# Fitting a nanobody to an Alteromonas sulfur transferase

This site on a TIGR01244 family sulfur transferase from an unclassified Alteromonas posed a mixed chemical problem. Exposed prolines and a leucine lay among acidic and basic side chains, so a binder had to cover nonpolar patches while accommodating the charges beside them.

Target sequence, possibly one domain of the protein: MTIKQLSENFSVSGELSEQDFSTLKELGVNLVINVRPDNESSEQVSNEDYQEISRAHSIEYAFMPVKPCEYTDADIKKMQALIQSTDGRVHSFCRTGARAAHLWALTNKQKLSYANLQEILAQHAYDLSPIALRFK

Starting nanobody (VHH): QVQLQESGGGLVQAGGSLRLSCAASGSIDDFDFLGWYRQAPGKEREQVAGILSSGSTEYADSVKGRFTISRDNDTVYLQMNSLKPEDTAVYYCAAFEYSVNDGDGDKMYWGQGTQVTVSS

Predicted starting complex, target first:
């Protein structure tokens, strides 16, 4: 997995292996947010398995599944609350990290301009264009 | 690699209607998002409308009630009614696919654009 740092305290990636949790712990991550719905692919690690893996590594875990580009105001509020629930680093993942990056951008729309957020995402080959209307 | 081609642009009087079409070189069912964007001379490209694989739609405030995005299996449409001179722009079709190979990032595909000119 490649860790993509979006801010000092927030990173994203694609799907995590069990071994990746050890790496995240060493980097100071104390909350992992899984935004990938179960059963998107046949060999996908389940939310239930991630709960067990995260507990074994003493990393807090949250499950907040979203479909691509389908982010409700409730989803954004949940992401904000989760990020604010800890003083440590937060890591979020889905299949590629794109959904996690989009949600992070939406939680920051009051602090950073659309142009700044798009620039940050583009450094990691993510594209904010599909949800541009959310940033008026 | 997917290619998108817009058609249906042209010159129209204010108050008139146009229907834009966007044909894909493959099925559009694989895309998570399909949208229309426009760029007027000297302005940045802006999103006009979007449609998700779920069927949910969104519109820019400037076009709500006048424009309708729709799709079938291989074509995305933008119905434009009650056109105004400020709708004059190049209109681009776009498609987004989150399902990419490792290391490729997001895939956003853009058409070449079609000119819409609304005369007063």
């Amino acid at each position: 997995m490649t860790i993509k740092q979006l801010s000092e305290n927030f990173s994203v990636s694609g799907e995590l292996s069990e071994q990746d949790f050890s790496t995240l712990k060493e980097l100071g991550v104390n909350l992992v947010i899984n935004v990938r719905p179960d059963n998107e692919s046949s060999e996908q690690v389940s939310n239930e398995d991630y709960q067990e893996i995260s507990r074994a590594h003493s990393i807090e875990y949250a499950f907040m599944p979203v479909k691509p580009c389908e982010y409700t105001d409730a989803d954004i509020k949940k992401m904000q609350a989760l990020i604010q629930s800890t003083d440590g680093r937060v890591h979020s993942f889905c299949r590629t990290g794109a959904r996690a990056a989009h949600l992070w951008a939406l939680t920051n729309k009051q602090k950073l301009s659309y142009a700044n957020l798009q620039e940050i995402l583009a450094q990691h080959a993510y594209d904010l264009s599909p949800i541009a209307l959310r940033f008026k | 690699q997917v290619q998108l081609q817009e058609s249906g642009g042209g010159l129209v009087q204010a108050g008139g209607s146009l229907r834009l079409s966007c044909a894909a070189s493959g099925s559009i069912d694989d895309f998570d998002f399909l949208g229309w964007y426009r760029q007027a001379p000297g302005k940045e490209r802006e999103q006009v409308a979007g449609i998700l694989s779920s069927g949910s739609t969104e519109y820019a405030d400037s076009v709500k009630g006048r424009f309708t995005i729709s799709r079938d299996n291989d074509t995305v449409y933008l119905q434009m009614n009650s056109l105004k001179p400020e709708d004059t722009a190049v209109y681009y079709c776009a498609a987004f696919e989150y399902s990419v190979n490792d290391g490729d990032g997001d895939k956003m595909y853009w058409g070449q654009g079609t000119q819409v000119t609304v005369s007063s």

Residues are numbered sequentially along each chain, not by an antibody scheme. All structures and binding effects here were computed, and none was tested experimentally.

In the starting model, the binder's CDR1 rested on target Pro68 and Pro130, and CDR2 met Cys69, Glu70 and Leu133. CDR3 reached target residues including Arg95, Arg99 and Asp127. Framework residues Tyr37 and Gln47 hydrogen-bonded to the target backbone.

## Step 1. Positions 52 and 106

Tyrosine in place of Leu52 in CDR2, with glutamate in place of Asp106 in CDR3, left predicted affinity about as it was. Tyr52 kept leucine's packing on target Cys69 and Glu70 and added a hydrogen bond to the Pro130 backbone. Glu106 gave up a backbone hydrogen bond with target Ala125 and lay against Tyr126. The starting design remained the current lead.

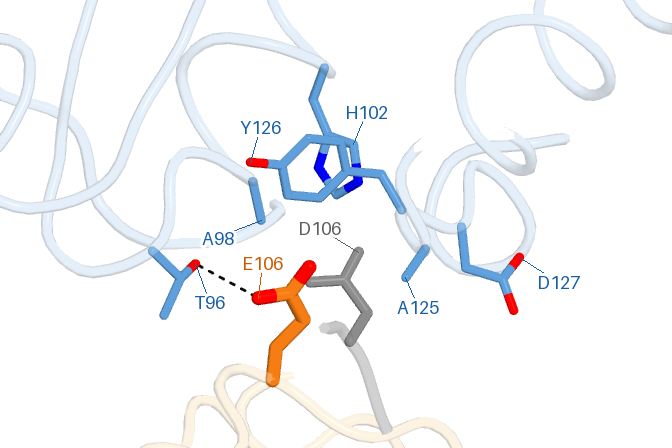
Glutamate in place of binder Asp106, with the old side chain gray, the new one orange and target residues, including Ala125, Tyr126 and Asp127, blue. The close-ups each come from a single predicted structure, whose polar contacts are dashed; a bond that most other predictions lack is treated as absent in the text.

## Step 2. Position 106

Against the current lead, proline in place of Asp106 was computed to be about equivalent. Proline has no amide hydrogen, and the backbone bond to target Ala125 disappeared. Its ring settled on target Thr96 and Ala98, while binder Trp110 reached target Ser129, which may have compensated. The mutation was not kept.

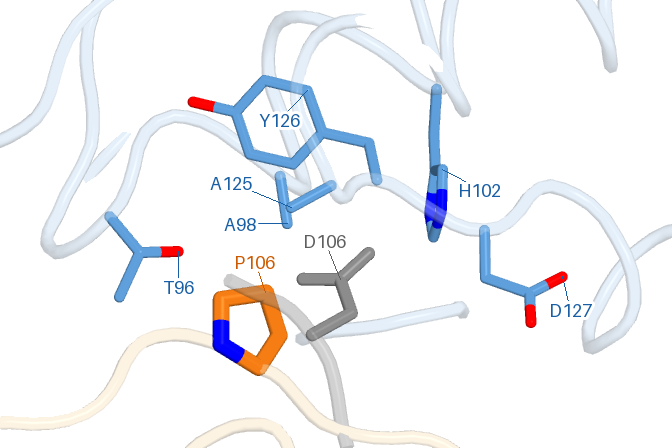
Proline in place of binder Asp106, near target Thr96, Ala98 and Ala125.

## Step 3. Positions 33 and 98

With glycine in place of Phe33 in CDR1 and phenylalanine in place of Tyr98 in CDR3, predicted affinity decreased relative to the current lead. Gly33 lost the packing on target Pro130, and binder Met108 lost its contact with target Asp127. Phe98 still met target Pro68 and Arg99, exchanging Arg95 for Ala98 and His102. Removing the ring at 33 was a plausible cause, but neither mutation was isolated. Both were dropped.

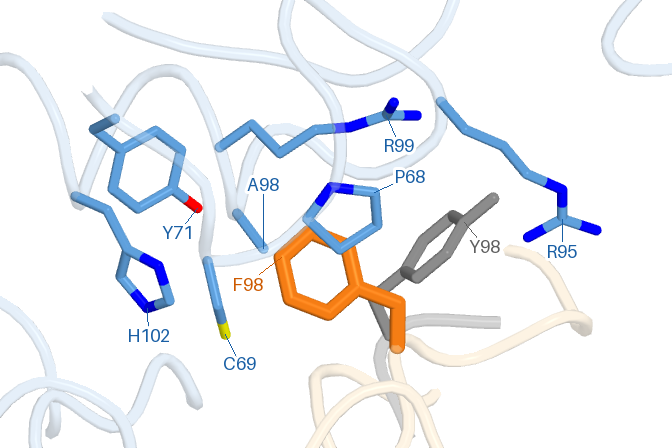
Phenylalanine in place of binder Tyr98, among target Pro68, Arg95, Ala98, Arg99 and His102.

## Step 4. Positions 98 and 101

The variant with arginine in place of Tyr98 and glycine in place of Asn101, both in CDR3, was predicted to be beneficial. Tyr98 had rested on target Pro68, Arg95 and Arg99, whereas Arg98 only grazed Arg95. Asn101 had no stable partner, but Gly101 hydrogen-bonded through its backbone to target Arg95. Glycine's flexibility may have let the loop adjust, although the credit could not be divided. The double mutant became the current lead.

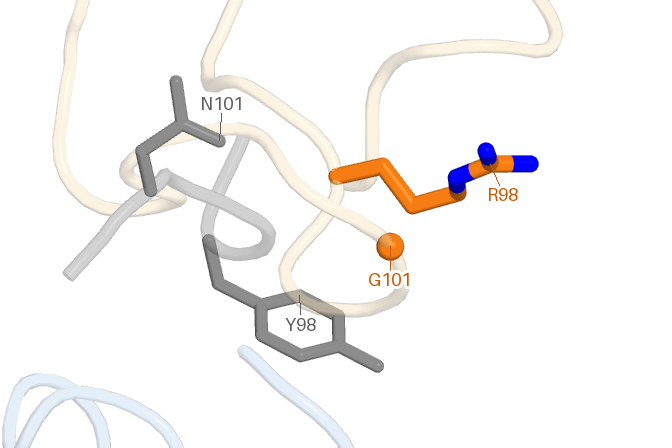
Arginine in place of binder Tyr98 and glycine in place of Asn101, with the old binder laid onto the new pose and no target residue near enough to draw.

## Step 5. Position 52

The binder with tyrosine in place of Leu52, this time alone, roughly kept its predicted affinity. Leucine touched only target Glu70 in this model; tyrosine also reached Cys69 and bonded to the Pro130 backbone. Binder Ser53 and Ser54 gained hydrogen bonds to target Glu70. Such bonds may only repay the cost of displacing water. Leu52 stayed.

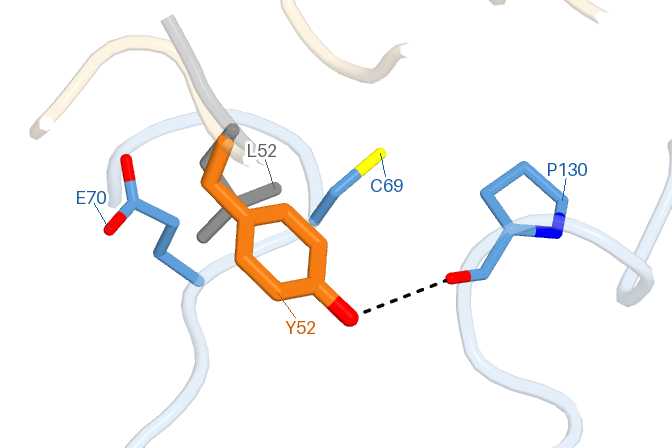
Tyrosine in place of binder Leu52, beside target Cys69, Glu70 and Pro130.

## Step 6. Position 96

Tyrosine in place of Phe96 in CDR3 improved predicted affinity for the target. Both rings sat against target Cys69, His102 and Pro130. Nearby, binder Asp106 traded a hydrogen bond to target Thr96 for one to the Asp127 backbone. The slightly larger side chain may have filled the site better, though the contacts did not settle the reason. Tyr96 joined the current lead.

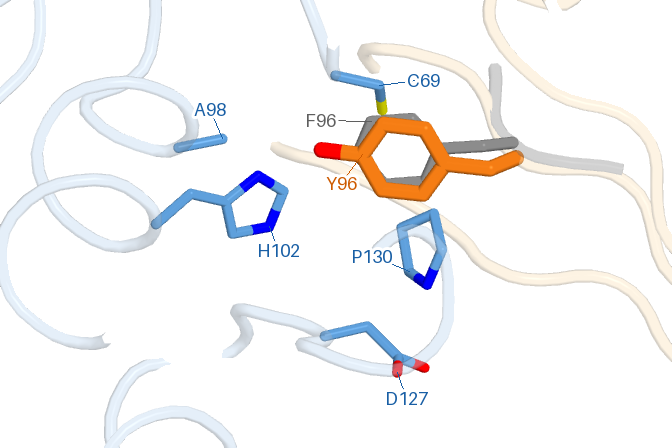
Tyrosine in place of binder Phe96, among target Cys69, His102, Asp127 and Pro130.

## Step 7. Position 54

Compared with the current lead, asparagine in place of Ser54 in CDR2 was modelled as roughly equivalent. Serine had only brushed target Glu70, and the longer amide hydrogen-bonded to it. Binder Leu52 lost its packing on that same glutamate, perhaps cancelling the gain. Ser54 was retained.

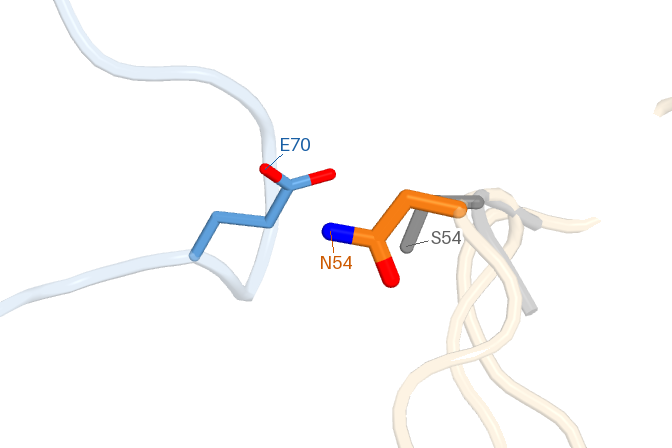
Asparagine in place of binder Ser54, beside target Glu70.

## Step 8. Position 32

With threonine in place of Asp32 in CDR1, expected affinity about matched the current lead. Either residue lay against target Pro68, suggesting that this contact needed no charge. The bond from binder Asp106 to the target Asp127 backbone vanished without an evident penalty. Asp32 stayed.

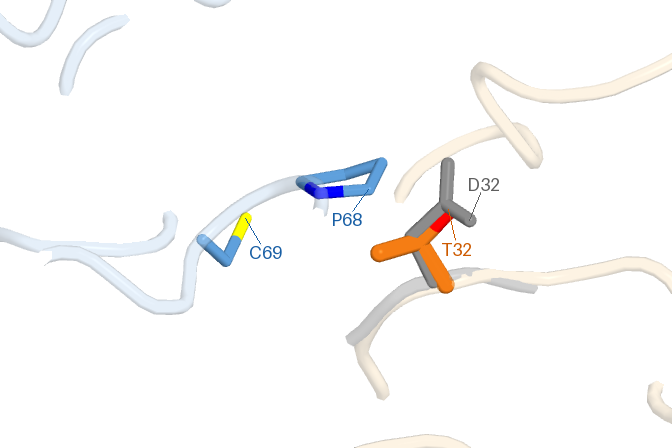
Threonine in place of binder Asp32, near target Pro68 and Cys69.

## Step 9. Position 59

For leucine in place of Tyr59 in CDR2, the computed verdict was inconsequential. Both side chains merely skimmed target Leu133, so there was probably little interaction to gain or lose. The current lead was unchanged.

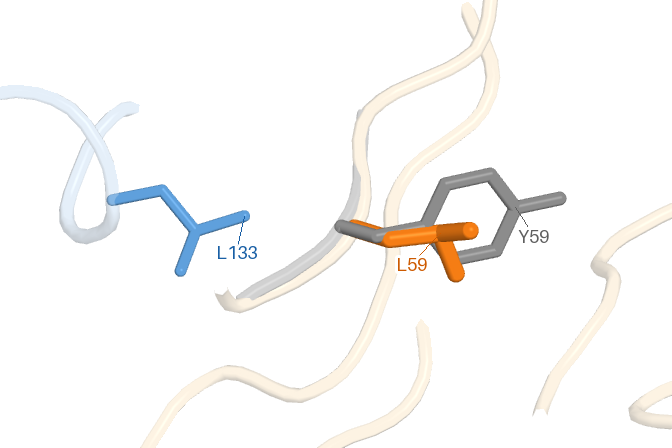
Leucine in place of binder Tyr59, near target Leu133.

## Step 10. Position 105

The variant with tyrosine in place of Gly105 in CDR3 kept about the same predicted affinity. Glycine had scarcely reached target Thr96; the new ring lay against Arg95, and binder Asp106 gained contacts with target Thr96. Binder Arg98 lost a salt bridge to target Glu40 and packing on Pro68, both present in the current lead, but also escaped the like charge of Arg99. These shifts appeared to balance, and Gly105 stayed.

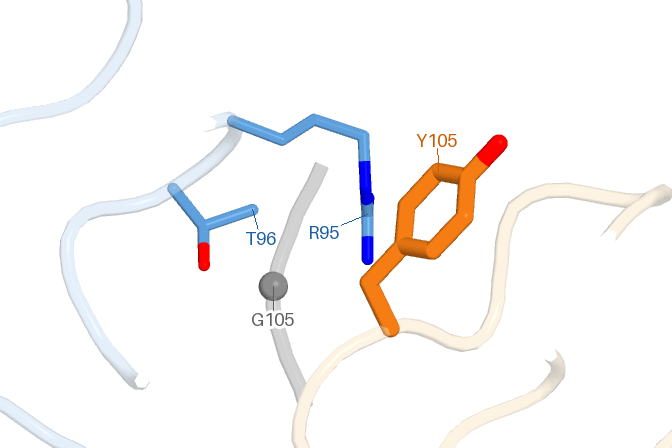
Tyrosine in place of binder Gly105, near target Arg95 and Thr96, with the old binder laid onto the new pose.

## Step 11. Positions 32 and 59

Glycine in place of Asp32, with phenylalanine in place of Tyr59, weakened predicted affinity. Gly32 no longer held target Pro68, while position 59 remained marginal to target Leu133. CDR3 gained hydrogen bonds to target Arg95 and Thr96 but lost contacts with Glu40 and Tyr126. Since position 59 had tolerated leucine, glycine was the likelier cause, though it was not tested alone. Neither mutation was kept.

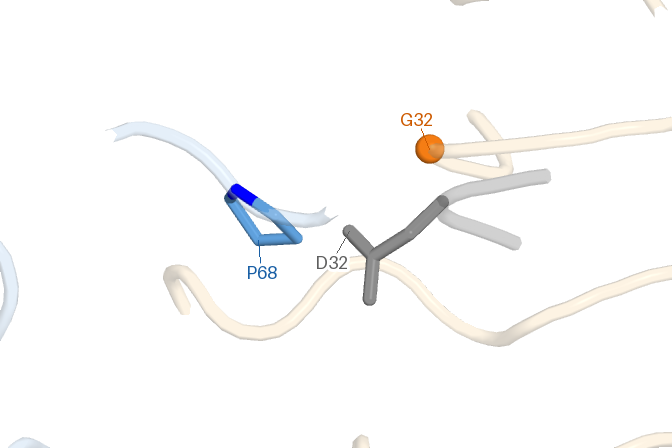
Glycine in place of binder Asp32, beside target Pro68.

## Step 12. Positions 52 and 99

Phenylalanine in place of Leu52, with threonine in place of Ser99 in CDR3, was predicted to be about equivalent to the current lead. Phe52 covered target Cys69 and Glu70 as leucine had. Thr99 lost serine's backbone hydrogen bond to target Arg95, while binder Ser54 gained a bond to target Glu70. The pair was set aside.

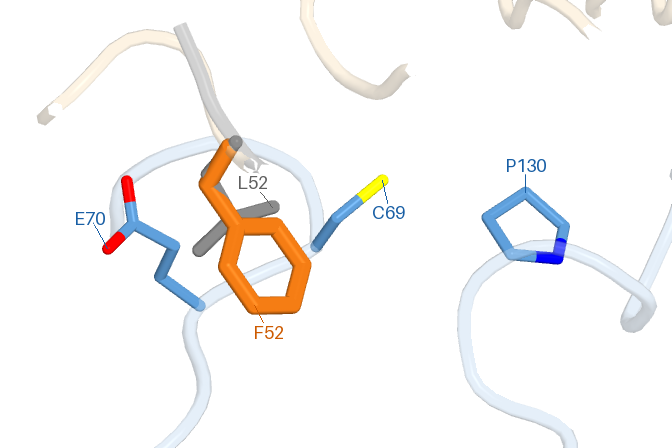
Phenylalanine in place of binder Leu52, near target Cys69, Glu70 and Pro130.

## Step 13. Position 96

With histidine in place of Tyr96, modelled affinity fell below that of the current lead. His96 retained target Pro130 but lost Cys69 and His102. Binder Arg98 also lost its salt bridge to target Glu40, and binder Asp106 released target Tyr126 and Asp127. The smaller, more polar ring seemed unable to span this patch. Tyr96 stayed.

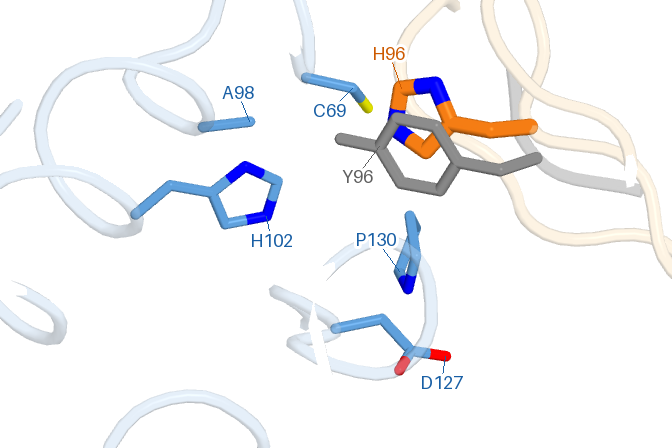
Histidine in place of binder Tyr96, among target Cys69, His102 and Pro130.

## Step 14. Position 33

Leucine in place of Phe33 was predicted to be of little consequence. It covered target Pro130 as phenylalanine had, suggesting that nonpolar bulk sufficed there without an aromatic ring. The current lead kept Phe33.

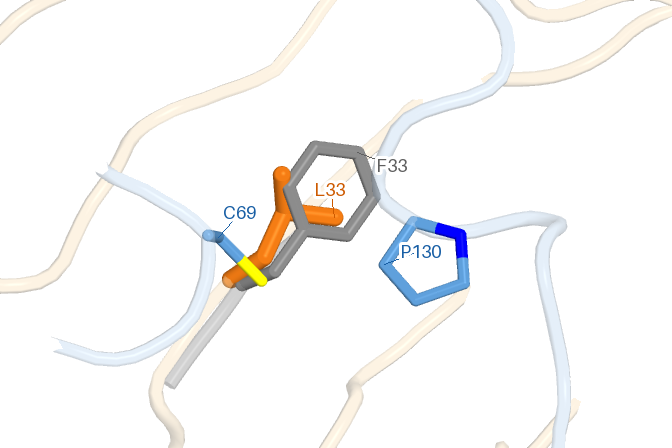
Leucine in place of binder Phe33, beside target Cys69 and Pro130.

## Step 15. Positions 99 and 104

The binder with arginine in place of Ser99 and asparagine in place of Asp104, both in CDR3, roughly held its computed affinity. Position 99 lost its backbone bond to target Arg95 and only brushed Thr96. Position 104 went from grazing target Thr96 to a backbone hydrogen bond with Lys4, and binder Val100 settled against target Arg95. This apparently even exchange was not carried forward.

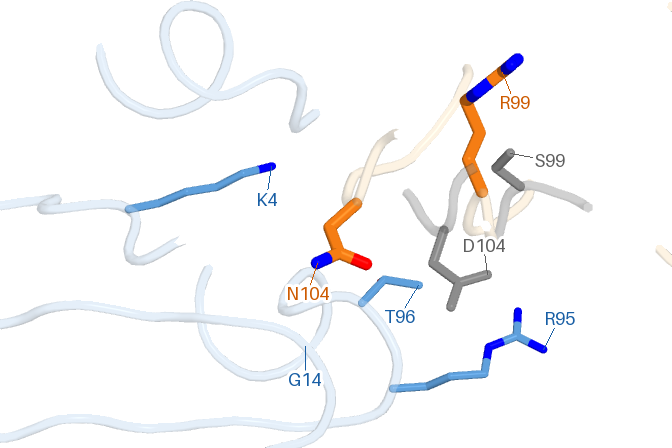
Asparagine in place of binder Asp104 and arginine in place of Ser99, near target Lys4, Arg95 and Thr96.

## Step 16. Positions 59 and 96

Leucine in place of Tyr59, with tryptophan in place of Tyr96, left expected affinity about unchanged. Leu59 again hardly reached target Leu133. Trp96 kept tyrosine's partners and added target Ala98, so a larger ring evidently fitted. Elsewhere, the binder gained contacts with target Cys69, Arg95 and Thr96, while its Arg98 disengaged from target Glu40, Pro68 and Arg99. Neither mutation was adopted.

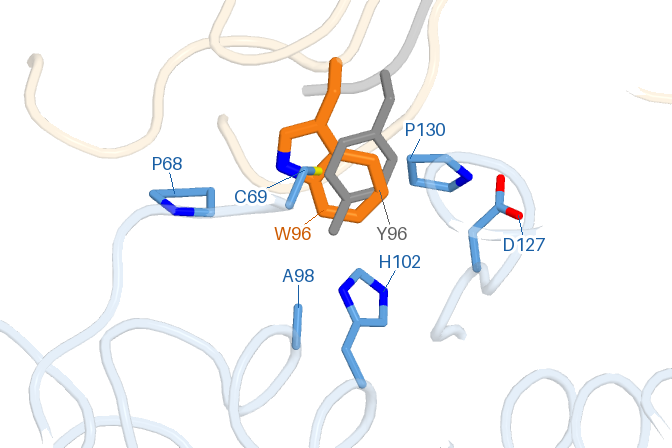
Tryptophan in place of binder Tyr96, among target Cys69, Ala98, His102 and Pro130.

## Step 17. Position 98

Against the current lead, glutamate in place of Arg98 was predicted to bind better. Arginine had formed a salt bridge with target Glu40 but sat close to the positive charges of Arg95 and Arg99. Glutamate kept the packing on target Pro68, lay against Arg99 and formed a salt bridge with it. Binder Asp104 also gained a hydrogen bond to target Thr2. Turning repulsion into attraction was the likely explanation, and Glu98 entered the current lead.

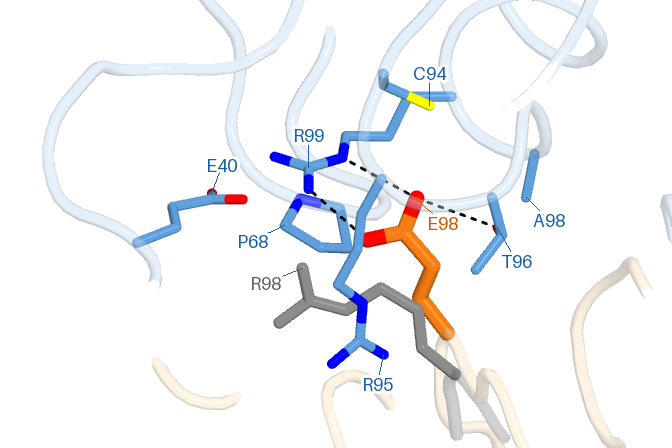
Glutamate in place of binder Arg98, among target Glu40, Pro68, Arg95 and Arg99.

## Step 18. Positions 32 and 104

With asparagine in place of Asp32 and glutamate in place of Asp104, predicted affinity was about level with the current lead. Asn32 preserved the contact with target Pro68. Asp104 had hydrogen-bonded to target Thr2; Glu104 lay against that residue and bonded to its backbone. Binder Glu98 lost its packing on target Arg99. The pair was not kept.

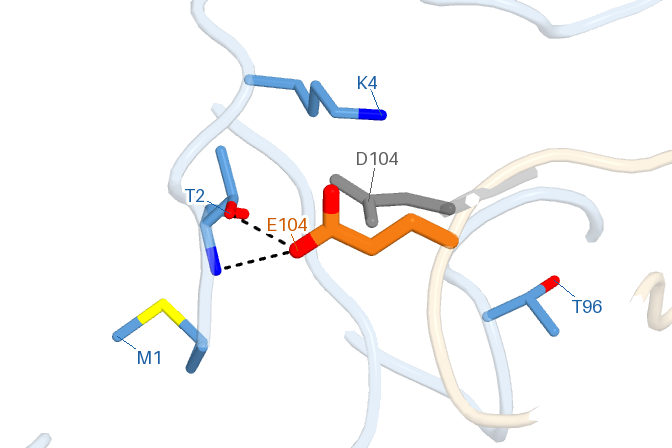
Glutamate in place of binder Asp104, near target Met1, Thr2, Lys4 and Thr96.

## The final design and what the target wants

The best design came from step 17. It carried tyrosine in place of Phe96, glutamate in place of Tyr98 and glycine in place of Asn101, all in CDR3. It was predicted to bind far better than the start, and its interface was modelled with confidence.

Final sequence: QVQLQESGGGLVQAGGSLRLSCAASGSIDDFDFLGWYRQAPGKEREQVAGILSSGSTEYADSVKGRFTISRDNDTVYLQMNSLKPEDTAVYYCAAYEESVGDGDGDKMYWGQGTQVTVSS

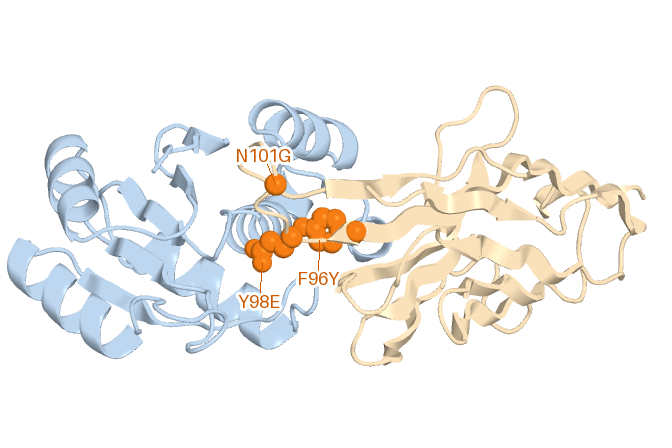
The whole final complex, with the target pale blue, the binder pale orange and side chains that differ from the start shown as orange spheres.

The predictions favored a large aromatic side chain at binder position 96, spanning target Cys69, His102 and Pro130. Tyrosine outperformed phenylalanine, and tryptophan was tolerated. At position 98, beside target Arg95 and Arg99, they favored glutamate over arginine. Glycine at 101 belonged to a favorable pair, but its own contribution remained unknown.

Around this core, the models favored keeping a side chain at binder position 32 against target Pro68, where aspartate, threonine and asparagine all served, and nonpolar bulk at 33 against target Pro130. Binder Tyr37, Gln47, Glu58, Met108 and Trp110 lined the target stretch from Asp127 to Leu133 but were never varied. Changes at binder positions 52, 54, 59, 99 and 104 to 106 brought no clear predicted gain, even when they added hydrogen bonds.

The predictions argued against histidine at binder position 96, a positive charge at 98 when an acid could sit there, and, less certainly, glycine at 32 or 33.